# Reshaping a minibinder against a bacterial phosphoesterase domain

Let's begin with the surface the binder covered: a patch of β-strands bearing hydrophobic side chains, bordered by loops and a short helix, with charged residues around the rim. It belonged to a bacterial DNA ligase D 3'-phosphoesterase domain-containing protein.

The target sequence: MAELSVNSKFSRKHYTVSLHESKGKSHYDLFLENGDVLNAWRISAPPETGCVTVEKICDHRKKYLEYEGEISEGRGKVTIHSQGHYRLFESLLTLEDGKSSGIYLFKKNLLIDPRKSTKKLEDYSDKF

The starting binder, 63 residues long: QSIREMIRAAEEAIAALKELAANPKYPASVRRQVRRHLRSLRRSLRRLRAALAEEEAEEEGGQ

Predicted complex (target, then binder):
């Protein structure tokens, strides 16, 4: 009999994309589980949009990996946009499961799905 | 296994970028940037393949 209850034996590292809303403003955060913390980036839109900007922010506590609820003394709200497992090697990021699943280039303040984002590539062609 | 999955991902990303770099409808600046990403990703792919080969040699040479 096939066992389907354990399919994470190749990856134990989780990711979450959270949507943060407060008084007419919103942003997304990408969390990648790394040991006892989450490596975190603010991203301009969900990854599946195809080309989004990223800004590294301080590591977060692991409780935010699954957190939904109020923040900022009730002035804001966090919801999970997507979550699953990730693998990262150099600039190559794969997200598994959920609506953000895909293959991405994660480099130079950008997160890019190379299969979707031809016109947005001009937005980061500077002198770095 | 994780290395093979990342190799497949790298190959898929490279294929997509090659189509972009070869399409003259896109501006030259975009195609140059794509070629930079291609070089970087090809290097990543070589490293992944080397890692896979090393892992397979350890499995065979563990006797």

The binder's first helix ran past the target's Arg87, Ile103, Pro114 and Arg115. Its connecting loop met Thr118 and Glu122, and its second helix returned across Leu105, Lys107, Phe89 and Glu90.

Every structure and binding effect here was computed, and none was tested experimentally. A script chose replacements in the binder, and each trial was compared with the best design up to that point, which I'll call the reference.

## 1. L17M + H37F + L48F

For L17M + H37F + L48F, the model predicted severely impaired binding. The binder's Leu17 and His37 had both rested on the target's Leu105, with Leu17 also against Pro114 and Leu48 against Phe89. All three replacements were hydrophobic, yet the variant could not be placed reliably. Shape may have mattered, but we can't single out one replacement.

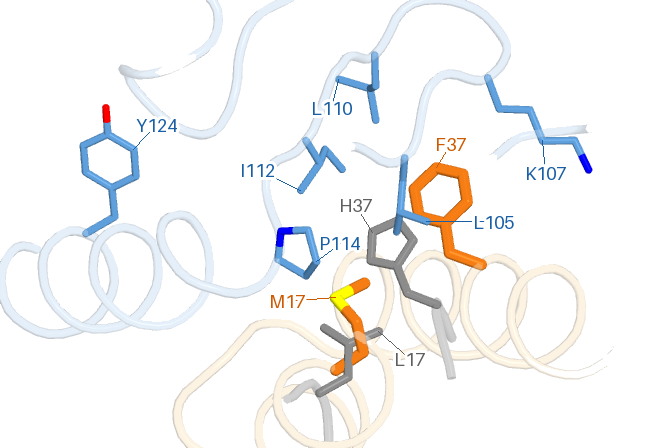
H37F and L17M near the target's Leu105 and Pro114, with old side chains in gray, new ones in orange and target residues in blue. In every panel, a dashed line is a polar contact in that particular model; the text follows the consensus of the predictions, so the two can differ.

## 2. A16G

In the A16G variant, the predicted association was weaker than in the reference. The first helix's Ala16 had nestled against the target's Pro114 and Arg115, whereas glycine only grazed Arg115. The binder's Glu12–Arg115 salt bridge and Leu41–Leu92 contact also disappeared. Alanine's methyl group probably both filled space and steadied the helix.

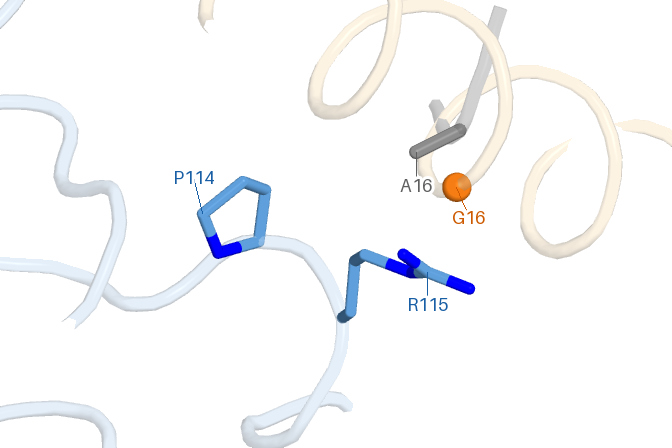
A16G beside the target's Pro114 and Arg115.

## 3. V30L + S40K + R47L

The binder with V30L + S40K + R47L was expected to bind far less avidly than the reference, and no dependable complex emerged. Its Val30 had touched the target's Glu122, Ser40 had hydrogen-bonded to Lys107, and Arg47 had formed a salt bridge with Glu90. Putting lysine near lysine and removing a charge pair were both plausible costs.

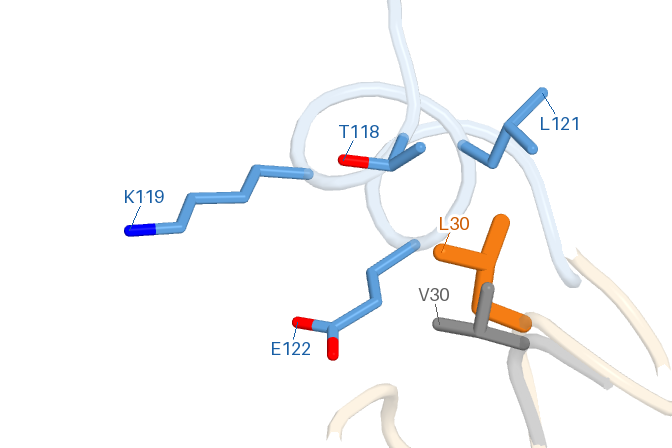
V30L near the target's Leu121 and Glu122, with the variant laid onto the earlier design's pose.

## 4. Q33Y

The model's output for Q33Y was essentially unaltered binding. On the second helix, Gln33 had only brushed the target's Ser125, while tyrosine reached Ile112 and Phe128. An aromatic ring suits such hydrophobic neighbors, but the added contact brought no clear benefit, and glutamine stayed.

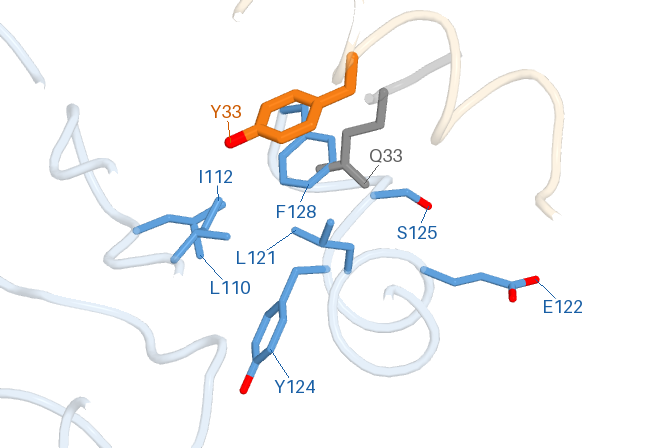
Q33Y among the target's Ile112, Ser125 and Phe128.

## 5. Q1I + A9T + S40N

With Q1I + A9T + S40N, the modeled association was much weaker than the reference's, with no trustworthy arrangement to inspect. The binder's Gln1 had lacked a steady partner, Ala9 had sat against the target's Ile103, and Ser40 had hydrogen-bonded to Lys107. Threonine may have crowded Ile103, or asparagine may have missed the hydrogen bond.

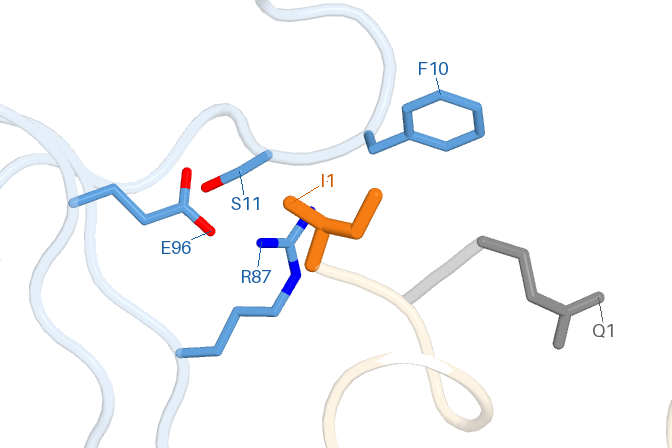
Q1I near the target's Phe10 and Arg87, with the variant laid onto the earlier design's pose.

## 6. E5L + A13G + Q33L

The binder carrying E5L + A13G + Q33L was predicted to bind much less avidly, and its position became uncertain. Its Glu5 had paired with the target's Arg87, though it also lay near the like-charged Glu96. Ala13 had lightly touched Ile103 and Pro114, and Gln33 had skimmed Ser125. The lost salt bridge or a glycine-loosened helix could have contributed.

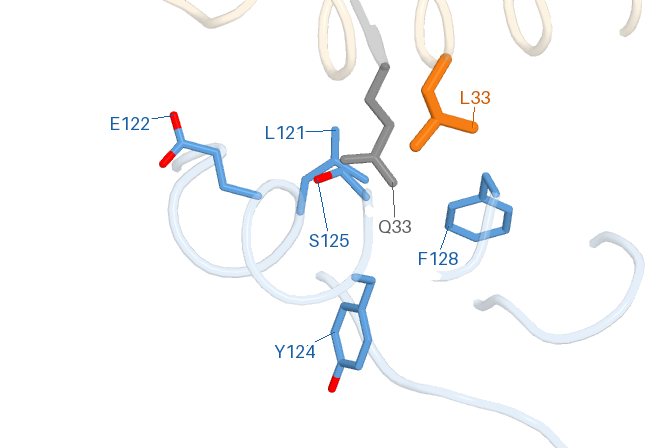
Q33L near the target's Ser125 and Phe128.

## 7. V30W

For V30W, the model reported impaired binding. Early in the second helix, Val30 had leaned on the target's Glu122, and tryptophan met Leu121 and Ser125 instead. That exchange alone doesn't explain the decline, though a broad, rigid ring may have fitted awkwardly against the target's helix.

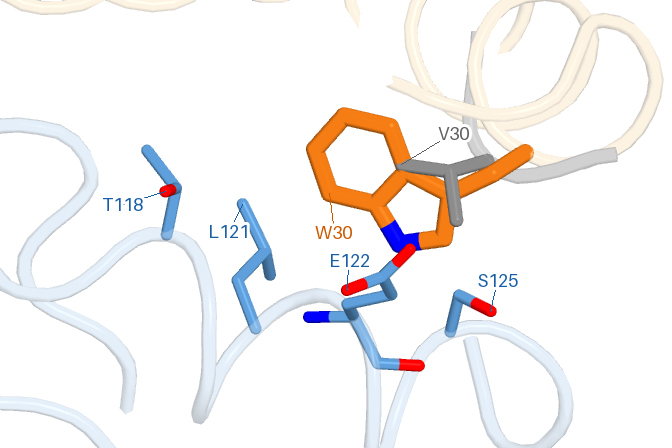
V30W near the target's Leu121, Glu122 and Ser125, with the old binder laid onto the new pose.

## 8. A10V + L41S + S44N

In the A10V + L41S + S44N variant, the computed association was far weaker, and the model found no convincing placement. The binder's Ala10 had grazed the target's Leu92, Leu41 had covered Leu92 and Leu105, and Ser44 had touched Phe89 while hydrogen-bonding to Glu90. Serine offers little to a pair of leucines, but this trial couldn't separate the three effects.

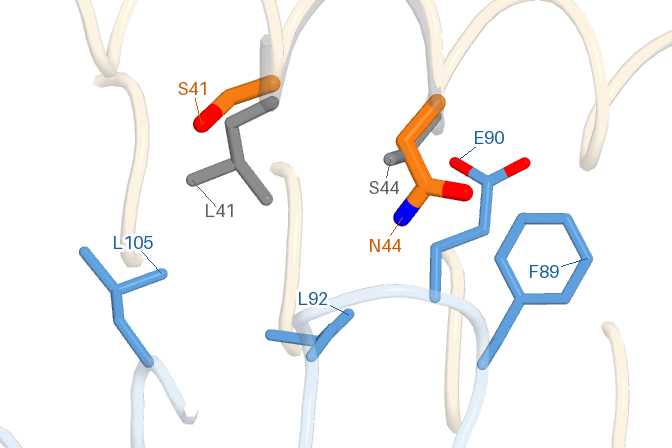
S44N and L41S near the target's Phe89, Glu90, Leu92 and Leu105, with the variant laid onto the earlier design's pose.

## 9. E12W

The E12W binder was expected to bind less avidly than the reference. Its Glu12 had touched the target's Ile103 and formed a salt bridge with Arg115. Tryptophan gave up that bridge and spread across Ile103, Pro114 and Arg115. Elsewhere, the binder's Ser2 lost its hydrogen bond to the backbone of Phe10, and its Arg43 approached the like-charged Lys107. I read this as a bulky ring nudging the whole binder.

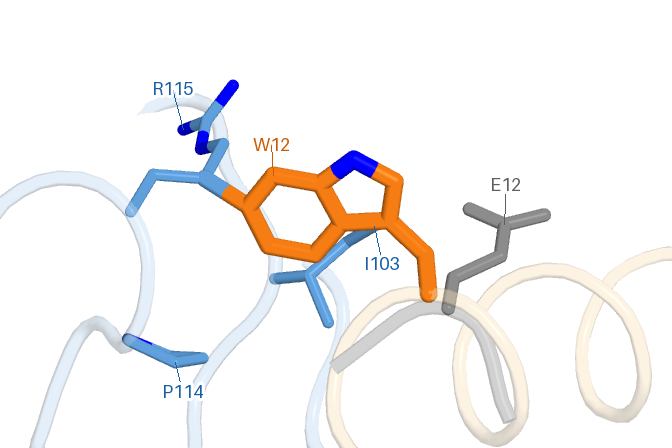
E12W beside the target's Ile103, Pro114 and Arg115.

## 10. E55W

The prediction for E55W was improved binding. Late in the second helix, Glu55 had had no steady partner, whereas tryptophan reached Val6 near the target's N-terminus. A large nonpolar ring against valine may have extended the interface. This variant became the reference.

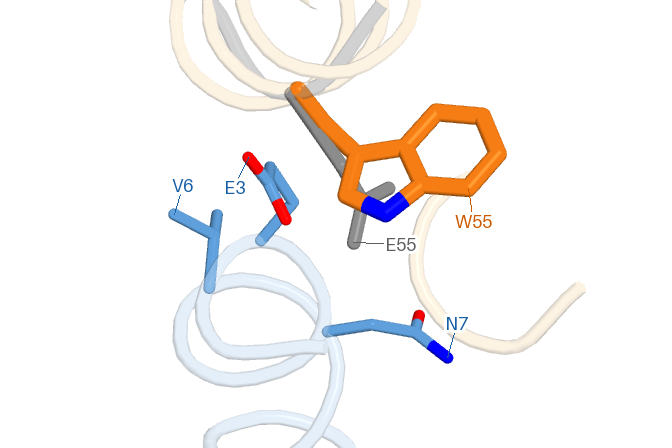
E55W near the target's Val6, with the old binder laid onto the new pose.

## 11. E5A + A9M + S44E

With E5A + A9M + S44E, the predicted association was far weaker than in the new reference, and no reliable complex formed in the model. The binder's Glu5 had paired with the target's Arg87, Ala9 had adjoined Ile103, and Ser44 had touched Phe89 and hydrogen-bonded to Glu90. The candidate causes were a lost salt bridge, crowding by methionine and repulsion between glutamates.

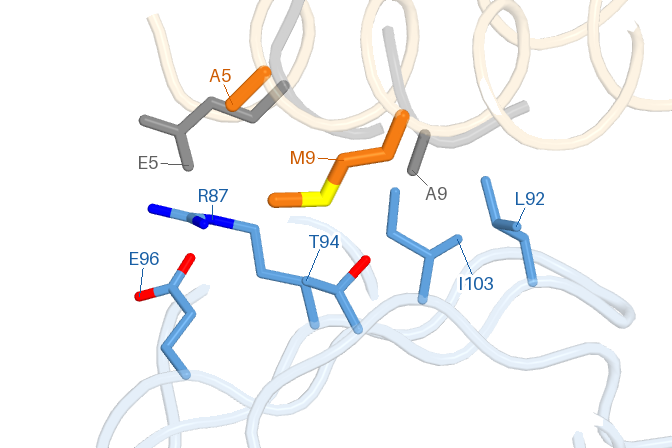
A9M and E5A near the target's Arg87, Leu92 and Ile103.

## 12. A10V

The binder with A10V alone was predicted to bind far less avidly. Its Ala10 had made only glancing contact with the target's Leu92, yet valine left the model unable to seat the binder. Branching close to the backbone may have crowded this spot or strained the helix. This replacement might also have been enough to account for trial 8.

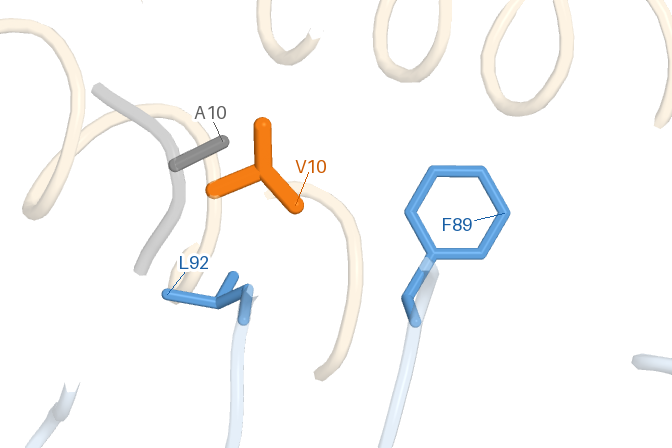
A10V beside the target's Phe89 and Leu92.

## 13. V30R + Q33I + R47H

Modeling of V30R + Q33I + R47H indicated roughly unaltered binding. In the reference, the binder's Val30 only skimmed the target's Leu121, while arginine lay against Glu122 and hydrogen-bonded to Ser125. Position 33 moved from Phe128 to Ser125. His47 kept Arg47's contacts with Phe89 and Glu90, trading the salt bridge for a hydrogen bond. Gains and losses may have canceled, and none was carried forward.

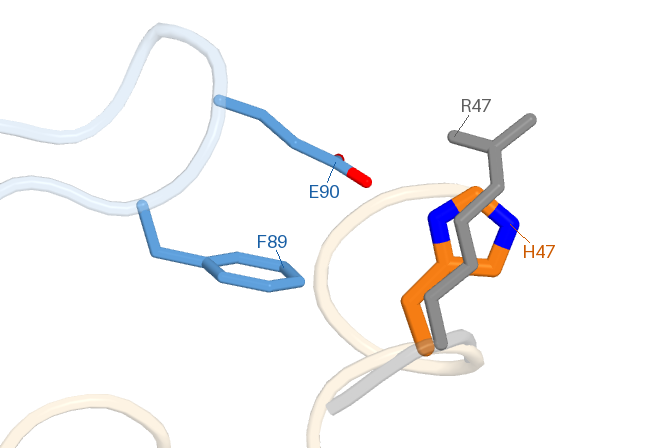
R47H beside the target's Phe89 and Glu90.

## 14. H37E

In the H37E variant, the predicted association was stronger than in the reference. Midway along the second helix, His37 had touched the target's Leu105 and Phe128. Glutamate kept Phe128 and formed a salt bridge with Lys107, a charge match that probably explained the gain. The binder's Leu17 also regained contact with Leu105, while Trp55 lost Val6. This became the reference.

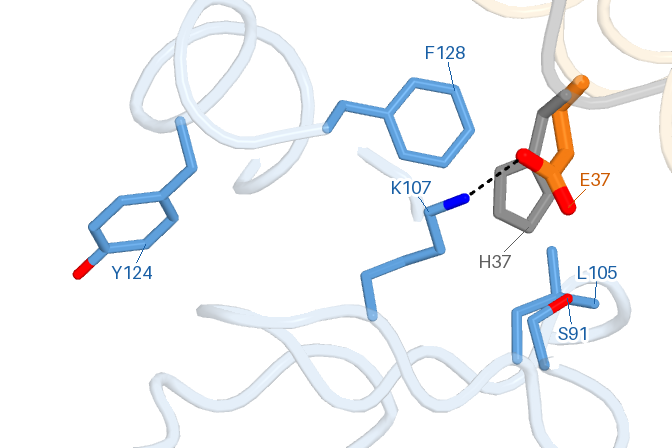
H37E among the target's Leu105, Lys107 and Phe128.

## 15. Q33S

The Q33S binder was expected to bind about as avidly as the reference. Like Gln33, serine touched the target's Phe128, and its hydroxyl-bearing residue added a hydrogen bond to the backbone of Ser125, which the binder's Val30 now also contacted. An exposed hydrogen bond competes with water, perhaps explaining the lack of gain. Glutamine stayed.

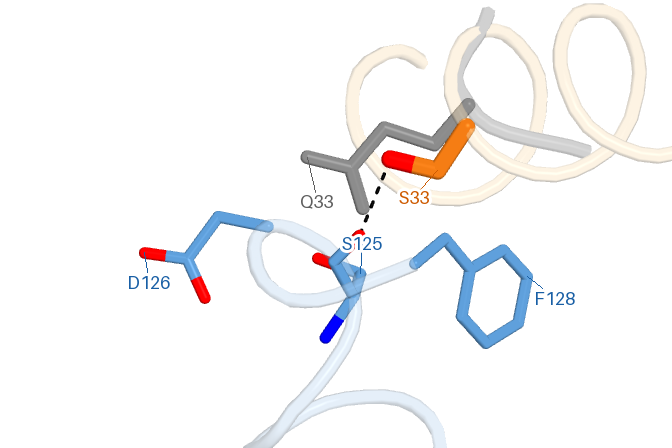
Q33S near the target's Ser125 and Phe128.

## 16. M6N + E12I + L41M

For M6N + E12I + L41M, the model predicted improved binding. The binder's Met6 had spanned the target's Arg87, Leu88, Phe89, Leu92 and Thr94, while asparagine kept only Arg87. Ile12 gave up the Arg115 salt bridge but lay against Ile103 and Arg115, so that charge pair appeared dispensable. Position 41 switched from Leu105 to Leu92.

Elsewhere, the binder's Ser2 left Phe10 and Arg87, Leu20 gained Pro114, and Tyr26 hydrogen-bonded to the backbone of Thr118. The binder may have settled toward its loop end, though no single replacement could be credited. All three entered the reference.

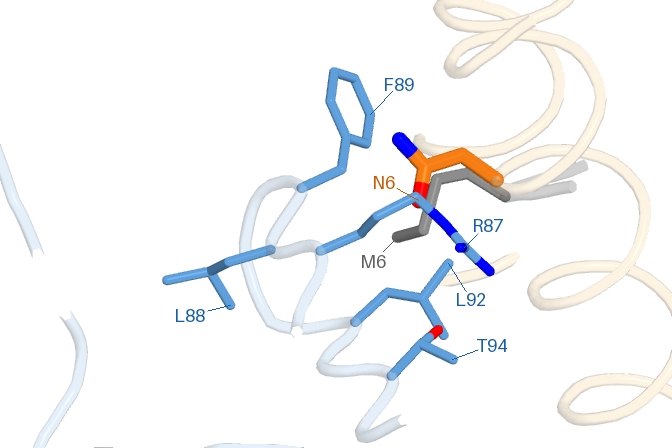
M6N near the target's Arg87, Phe89, Leu92 and Thr94.

## 17. Q33Y

With Q33Y on this background, the modeled association was about as strong as the reference's. Gln33 had touched the target's Phe128, and tyrosine added Ile112, but the binder's Tyr26 lost its hydrogen bond to Thr118. Those changes may have offset each other, and glutamine was retained.

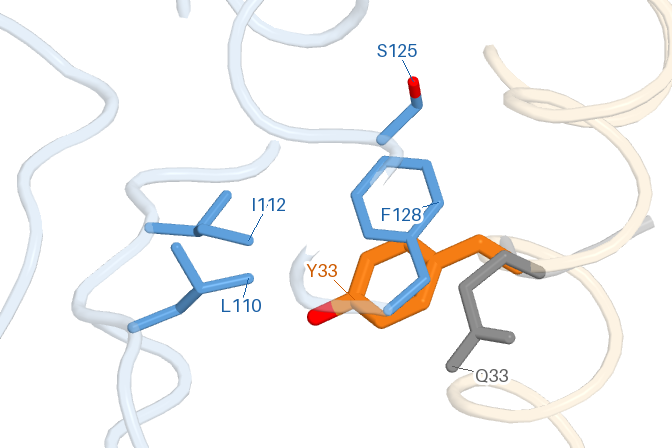
Q33Y near the target's Ile112 and Phe128.

## What this target wants from a binder

The best design came from trial 16 and carried M6N + E12I + H37E + L41M + E55W. It was predicted to bind far better than the start, with a confidently modeled interface.

Its sequence: QSIRENIRAAEIAIAALKELAANPKYPASVRRQVRRELRSMRRSLRRLRAALAEWEAEEEGGQ

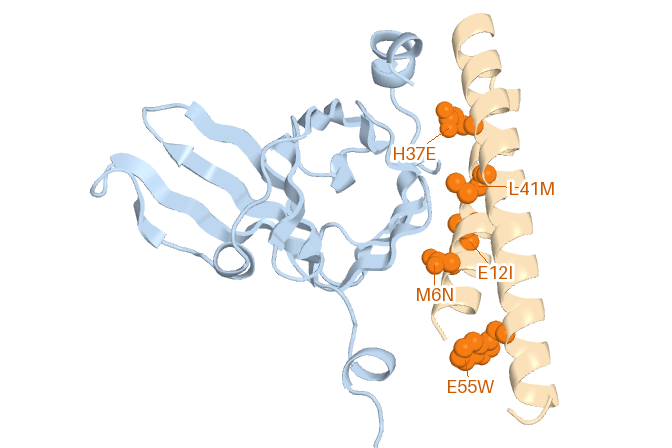
The final complex, with the target in pale blue, the binder in pale orange and side chains differing from the start as orange spheres.

So what did the predictions favor? On the binder's first helix, they favored keeping alanine at 10 and 16, facing the target's Leu92 and Pro114. Ala9 and Ile12 covered Ile103, and Leu17 and Leu20 covered Pro114. Nonpolar Met41 and Leu48 met Leu92 and Phe89, although several of these positions were never varied alone.

At the rim, they favored complementary polar groups, most clearly the binder's Glu37 opposite Lys107. Ser44 and Arg47 engaged the target's Glu90, and Tyr26 hydrogen-bonded to Ser117 and Thr118. Position 33 tolerated small or aromatic side chains without benefit. Trp55 helped when introduced, but its contact did not persist.

The predictions argued against valine at 10, glycine at 16 and tryptophan at 12 or 30. Throughout, a fitting shape and charge seemed to matter more than simply touching more of the target.